The target was a DUF7344 domain-containing protein from Haladaptatus, possibly just one domain of it. The site, bound by an antibody Fv, combined a loop and its flanking helices with short strands and the helix following them.

Target: MSHATTSPSLNTMLGTLGNSYRRRILIAVLNQNPRAEDEFTLDKSSTDEMNDAEIKSMKIQLHHIHLPKLADAGYIDWDPDTGAIRRGPNIDEIAPLLTLMRDHADELPDDWP

Starting Fv: VH: QVQLQESGAEVMKPGASVKISCKATGYISPNLVIEWVKQRPGHGLEWIGEILLRISYPYYNEKFKGKATFTADTSSNTAYMQLSSLTSEDSAVYYCARNDQGGLYWGQGTTLTVSS VL: DIELTQSPATLSVTPGDSVSLSCRASQSVSKFLHWYQQKSHESPRLLIKYIKERASGIPSRFSGSGSGTDFTLSINSVETEDFGMYFCQQERSPEKTFGGGTKLEIK

Co-folded model of the target and the binder:
Amino acid sequence: MSHATTSPSLNTMLGTLGNSYRRRILIAVLNQNPRAEDEFTLDKSSTDEMNDAEIKSMKIQLHHIHLPKLADAGYIDWDPDTGAIRRGPNIDEIAPLLTLMRDHADELPDDWP
Amino acid sequence: QVQLQESGAEVMKPGASVKISCKATGYISPNLVIEWVKQRPGHGLEWIGEILLRISYPYYNEKFKGKATFTADTSSNTAYMQLSSLTSEDSAVYYCARNDQGGLYWGQGTTLTVSS
Amino acid sequence: DIELTQSPATLSVTPGDSVSLSCRASQSVSKFLHWYQQKSHESPRLLIKYIKERASGIPSRFSGSGSGTDFTLSINSVETEDFGMYFCQQERSPEKTFGGGTKLEIK
């Protein structure tokens, strides 16, 4: 009846964290608030290795998939018109898991976060 | 390391407007946020608001809407705060500060005196 | 707005004493609580971020603790240069707020 509405599942949180862009966005807003959406496509070491089509695909996925997913879960407040990203009302639900992973970053694969 | 340099002290008459600058120098990250804080004796520290410099995205404390206006010049990495319709209650030290992955690193402050 | 209440307003101590300064929030601020020191005629200086992380260059006699709504700044063996004002600040909400401060003064 109301079982699914009392707390988020670990599966749901791990699904959210199953993408590197979503992990980077969440870590960024936890460290500093607000953030600009395009910050996550301005990494010159990454984008210097990508052609224009790959960069455009990355921006499309960020804007149309990843940010909406995080906003729908309440982990961020995202203004699509300005690109501003803030901590959402539910960020405290997922923050402990991110903190736990960050505290053990030397035990994680080299591509963490 | 980013350093913040504010404009110098100002003496203004009631009803005037003033523009205080905050220039960031050193390594400027794309996520630089400049925050503005008012300090008067007996009133503690009051957060006025912030501006995300690169996209010129301001956010104001409701208490200061209509009083303060934030702008930025991204080519010079300078944030500005304009205070309008000055009264004696606007006499204070005004700080700019940068948020650097938690917590604030403060400029030297700008003293504003509003007197007839 | 999230209100931060600091107590006591003034704390009079002798150098060498250990002290605790309290900051209480009107609602949970999670880990988004920071501490600042402000000496007379100076800008505030970041001491502790995220409840317990000392900022660069801050002596180990400063420590922070607490969670949610109740936070403490501890100074072990107060030194003469430690006298001044101490403020807590939250950044959980978009509108950031400061506590009213605790004045640490020589007895």

HC and LC mark the antibody's heavy and light chains, each numbered sequentially. All structures and changes in binding were computed, and none was checked by measurement.

## Round 1

Leucine in place of HC Asn31, with phenylalanine in place of HC Arg54, was predicted to be severely damaging. Asn31 had hydrogen-bonded through its backbone to target Gln32, and Arg54 had formed a salt bridge with target Asp38. The variant could not be placed reliably, so its contacts were unknown.

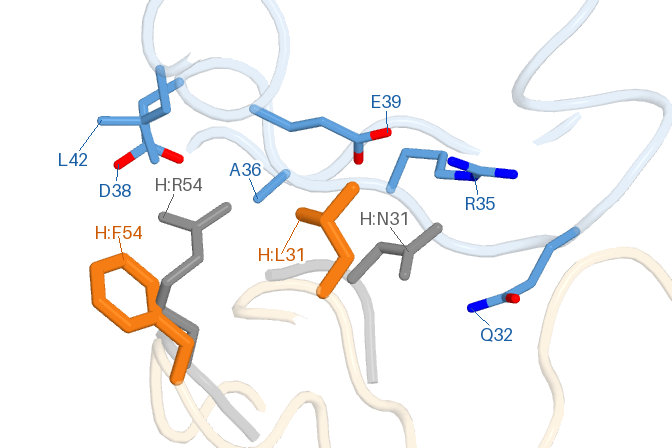
HC Asn31 to leucine and Arg54 to phenylalanine, overlaid on the earlier pose near target Gln32 and Asp38 (old side chains gray, new orange, target blue). Dashes in these pictures mark polar contacts in a single prediction; some don't hold up in repeat predictions, and the text doesn't count them.

## Round 2

With phenylalanine in place of LC Lys31, predicted binding was stronger. The lysine had only grazed target Thr99, whereas the ring rested against target Ala95, probably a better match for that nonpolar spot. The substitution was kept.

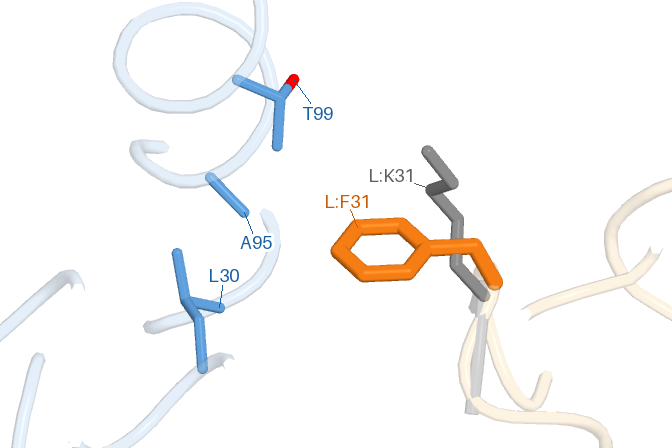
LC Lys31 to phenylalanine, with target Leu30, Ala95 and Thr99.

## Round 3

Threonine in place of LC Lys96 made predicted affinity much lower. Lysine had brushed target Asn33 and threonine made no lasting contact, too small a difference to explain the drop.

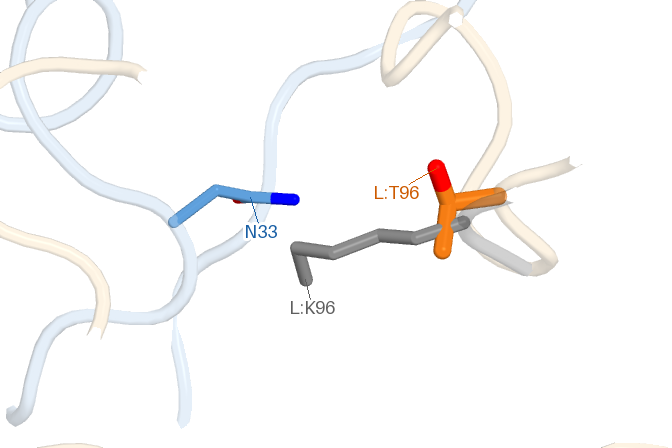
LC Lys96 to threonine, with target Asn33.

## Round 4

Asparagine in place of HC Glu35, leucine in place of HC Asn99 and histidine in place of HC Gly102 weakened the modelled interaction. Position 35 lost its light touch on target Asn33, position 99 loosened against target Gln32, and the backbone hydrogen bond from position 102 to target Asn31 disappeared. Any of these could have contributed.

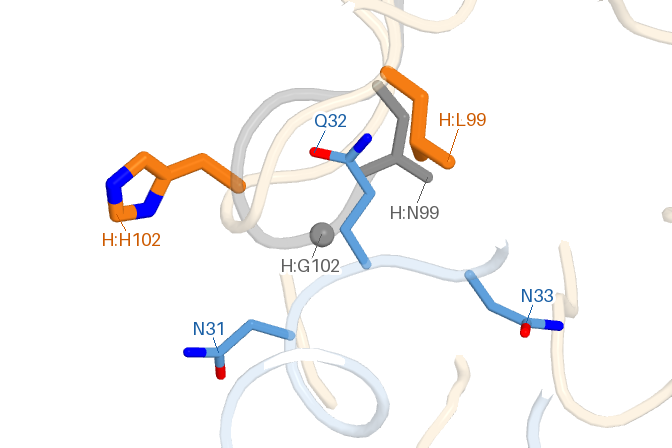
HC Asn99 to leucine and Gly102 to histidine, with target Asn31, Gln32 and Asn33.

## Round 5

Threonine in place of LC Phe31, plus arginine in place of LC Glu91, gave far weaker predicted binding. The contact with target Ala95 vanished. Position 91 kept its backbone hydrogen bond to target Arg87, but was now positive beside that arginine, and LC Lys96 sat near target Arg86. Both lost packing and repulsion were plausible causes.

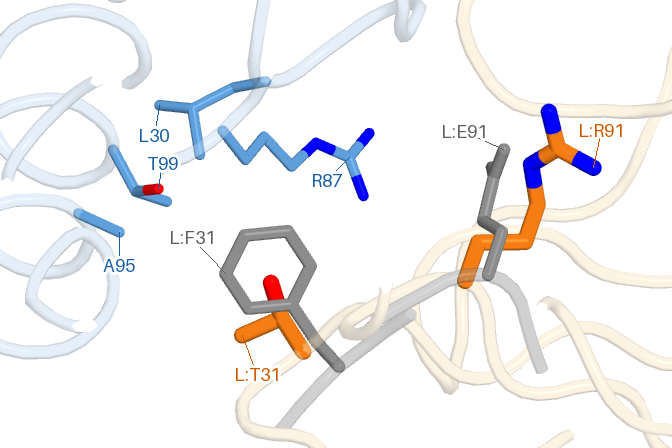
LC Glu91 to arginine and Phe31 to threonine, with target Arg87 and Ala95.

## Round 6

Phenylalanine in place of HC Glu35 was predicted to be highly damaging. Both residues only skimmed target Asn33, but HC Ile55 came off target Ala36, so the ring may have disturbed the neighbouring binding loop.

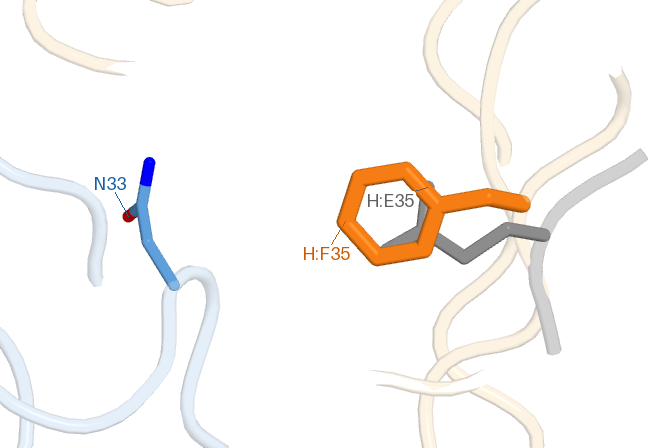
HC Glu35 to phenylalanine, with target Asn33.

## Round 7

Tyrosine in place of HC Pro30, together with aspartate in place of LC Pro94, raised predicted affinity. Neither proline had engaged the target much. Tyrosine lay against target Glu39 and Leu42, while aspartate formed a salt bridge with target Arg86 despite the nearby target Asp77. HC Asn31 also gained hydrogen bonds to the backbone of target Pro34 and Ala36. Both substitutions were carried forward, their separate contributions unknown.

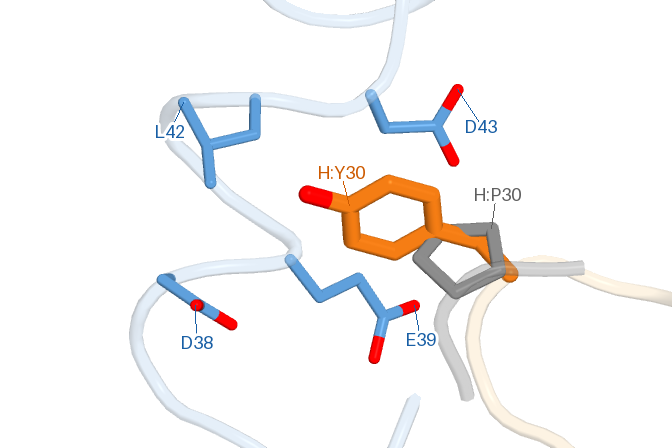
HC Pro30 to tyrosine, with target Glu39 and Leu42.

## Round 8

Leucine in place of HC Val33 and tryptophan in place of LC Phe32 were predicted to be tolerated. Leucine stayed on target Pro34 and also reached Gln32. Tryptophan preserved the packing against target Leu30 and Arg87, adding a hydrogen bond to the Leu30 backbone. Losses elsewhere, including the salt bridge between LC Glu91 and target Arg87, may have offset these gains. The best design so far stood.

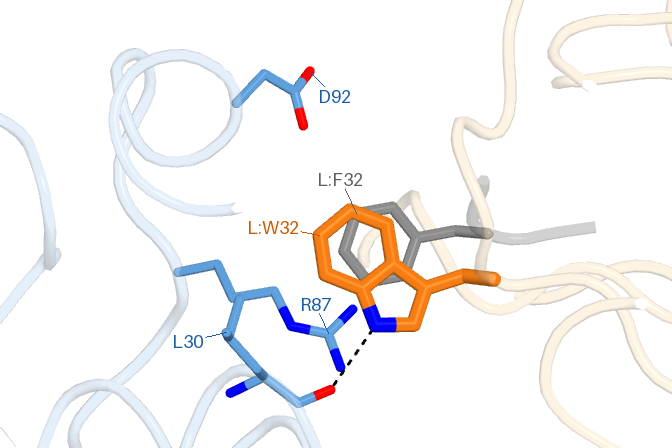
LC Phe32 to tryptophan, with target Leu30, Arg87 and Asp92.

## Round 9

With threonine in place of HC Arg54, the modelled interaction got weaker. The salt bridge to target Asp38 gave way to a glancing contact with target Ala36, suggesting that arginine's reach and charge mattered.

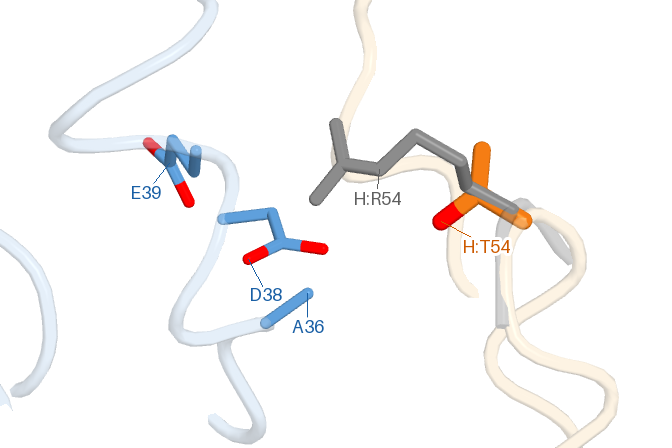
HC Arg54 to threonine, with target Ala36 and Asp38.

## Round 10

Asparagine in place of HC Ile55, combined with leucine in place of LC Phe32, lowered predicted affinity sharply. Position 55 traded packing on target Ala36 and Ala84 for a hydrogen bond to the target Thr82 backbone. Leucine still met target Arg87 but no longer Leu30. Lost nonpolar contact at either position may have been responsible.

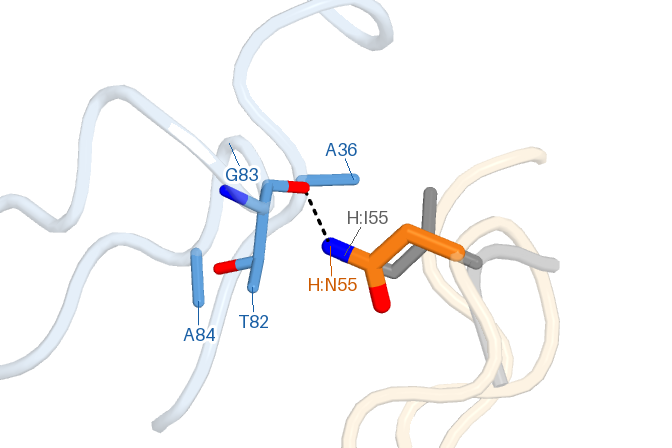
HC Ile55 to asparagine, with target Ala36, Thr82 and Ala84.

## Round 11

Arginine in place of both HC Tyr30 and HC Tyr59 left predicted binding about the same. Arg30 held on to target Leu42 but not Glu39. Arg59 still lay against target Arg86, now like charge against like, and HC Glu50 lost its salt bridge there. The contacts did not explain this tolerance, and neither substitution was kept.

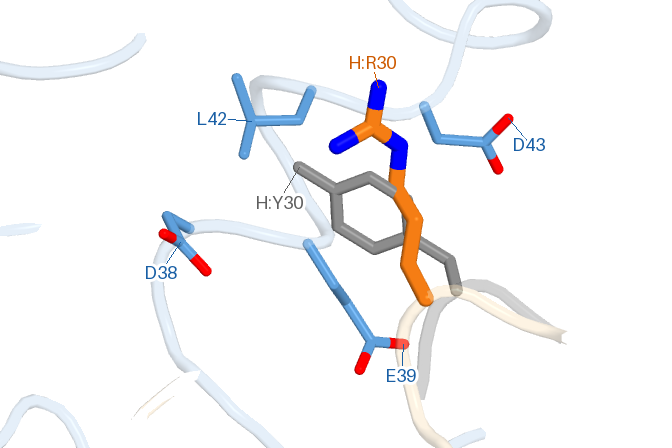
HC Tyr30 to arginine, with target Glu39 and Leu42.

## Round 12

Phenylalanine in place of HC Leu52, with aspartate in place of HC Tyr57, was predicted to be damaging. Phenylalanine covered target Pro34, Arg35 and Ala36 as leucine had. Aspartate gave up tyrosine's packing on target Pro34, Thr82 and Ala84. Its charge or the extra bulk at position 52 might have been the problem.

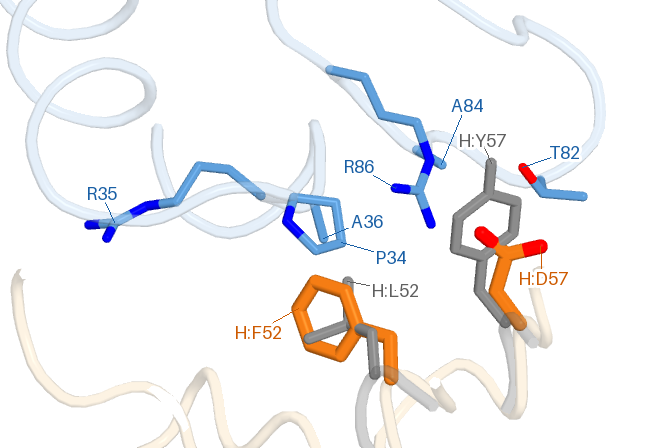
HC Leu52 to phenylalanine and Tyr57 to aspartate, with target Pro34, Arg35, Ala36, Thr82 and Ala84.

## Round 13

Predicted affinity was lower with arginine in place of LC Phe32. It gained a salt bridge to target Asp92, but left target Leu30 and put positive charge against target Arg87. An aromatic ring apparently suited this spot better.

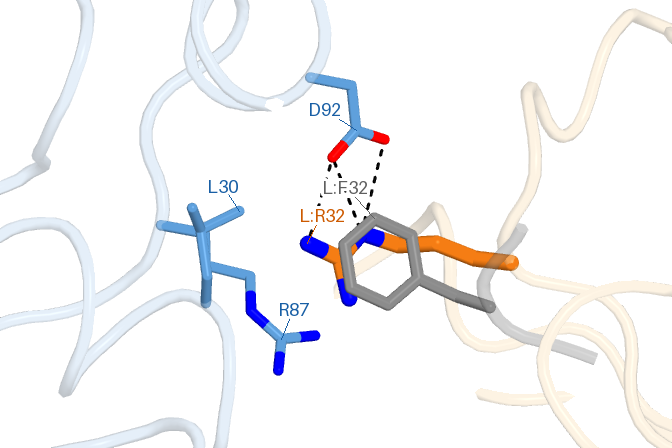
LC Phe32 to arginine, with target Leu30, Arg87 and Asp92.

## Round 14

Isoleucine in place of HC Leu52 left the modelled interaction essentially unchanged. It kept target Pro34 while releasing Arg35 and Ala36, hinting that those contacts were dispensable. Leucine was retained.

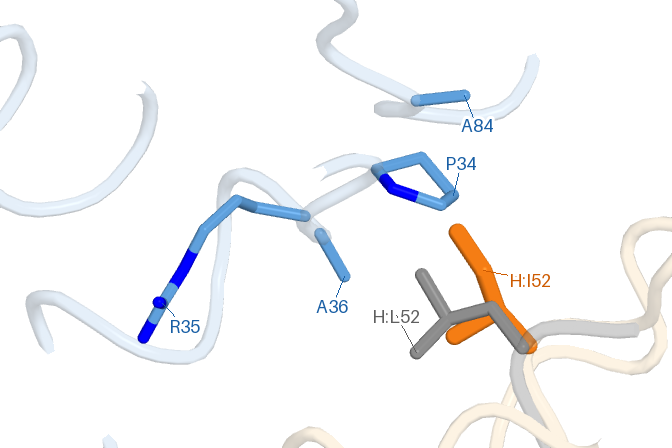
HC Leu52 to isoleucine, with target Pro34, Arg35 and Ala36.

## Round 15

Glycine in place of HC Asn99 and serine in place of LC Phe31 weakened predicted binding. Glycine replaced a slight contact with target Gln32 with a backbone hydrogen bond. Serine lost the ring's by then light contacts with target Leu30, Ala95 and Thr99, and the salt bridge from LC Glu91 to target Arg87 broke. The result fitted a preference for phenylalanine without isolating it.

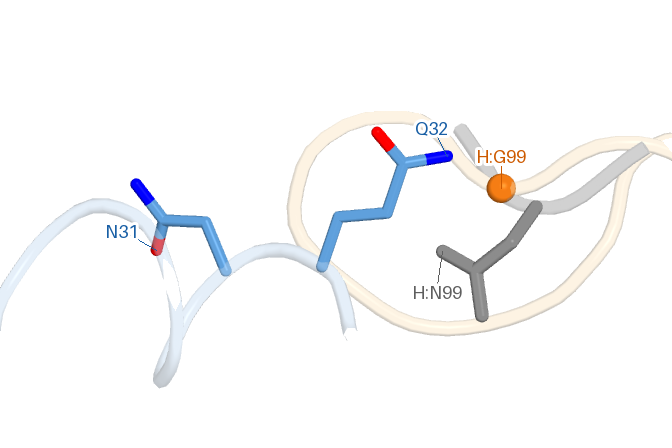
HC Asn99 to glycine, with target Asn31 and Gln32.

## Round 16

Asparagine in place of HC Tyr30, serine in place of HC Tyr57 and arginine in place of LC Tyr50 were together predicted to be advantageous. Asn30 only brushed target Glu39 and Leu42, as did Ser57 with target Thr82 and Ala84. Arg50 kept tyrosine's hydrogen bond to the target Asn31 backbone, added one to the Leu30 backbone and packed against Asn31, as HC Gln101 now did too. This closer grip may have outweighed the lost packing and the proximity of target Arg87 and Arg102. All three substitutions were kept.

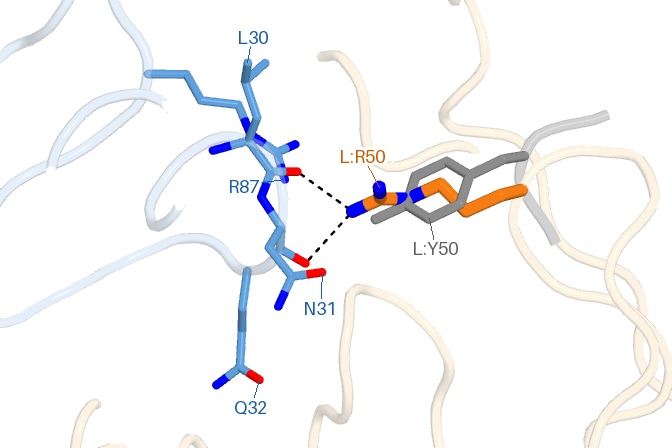
LC Tyr50 to arginine, with target Leu30, Asn31 and Arg87.

## The resulting design

The round 16 design was the best overall, with a confidently modelled interface and far stronger predicted binding than the start. It carried HC Asn30 and Ser57, and LC Phe31, Arg50 and Asp94.

Final Fv: VH: QVQLQESGAEVMKPGASVKISCKATGYISNNLVIEWVKQRPGHGLEWIGEILLRISSPYYNEKFKGKATFTADTSSNTAYMQLSSLTSEDSAVYYCARNDQGGLYWGQGTTLTVSS VL: DIELTQSPATLSVTPGDSVSLSCRASQSVSFFLHWYQQKSHESPRLLIKRIKERASGIPSRFSGSGSGTDFTLSINSVETEDFGMYFCQQERSDEKTFGGGTKLEIK

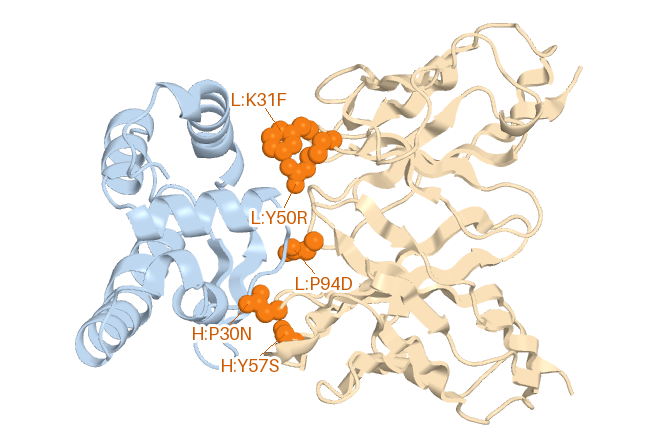
The final complex, with the target pale blue, the binder pale orange and side chains differing from the start as orange spheres.

The predictions favored charge pairing: HC Arg54 with target Asp38, LC Arg92 with target Asp92, and acidic HC Glu50, LC Asp94 and LC Glu91 facing target Arg86 and Arg87. They also favored aromatic rings at LC 31 and 32, and aliphatic side chains at HC 33, 52 and 55 over target Pro34, Ala36 and Ala84. Target residues 30 to 32 suited hydrogen-bonding partners such as LC Arg50 and the backbones of HC Asn31 and Gln101, while tyrosines at HC 30 and 57 appeared dispensable.

The predictions argued against shortening HC Arg54, putting arginine at LC 32 and, less certainly, reversing the charge at LC 91 or making HC 55 polar. HC Glu35 and LC Lys96 seemed best left alone, although they hardly touched the target.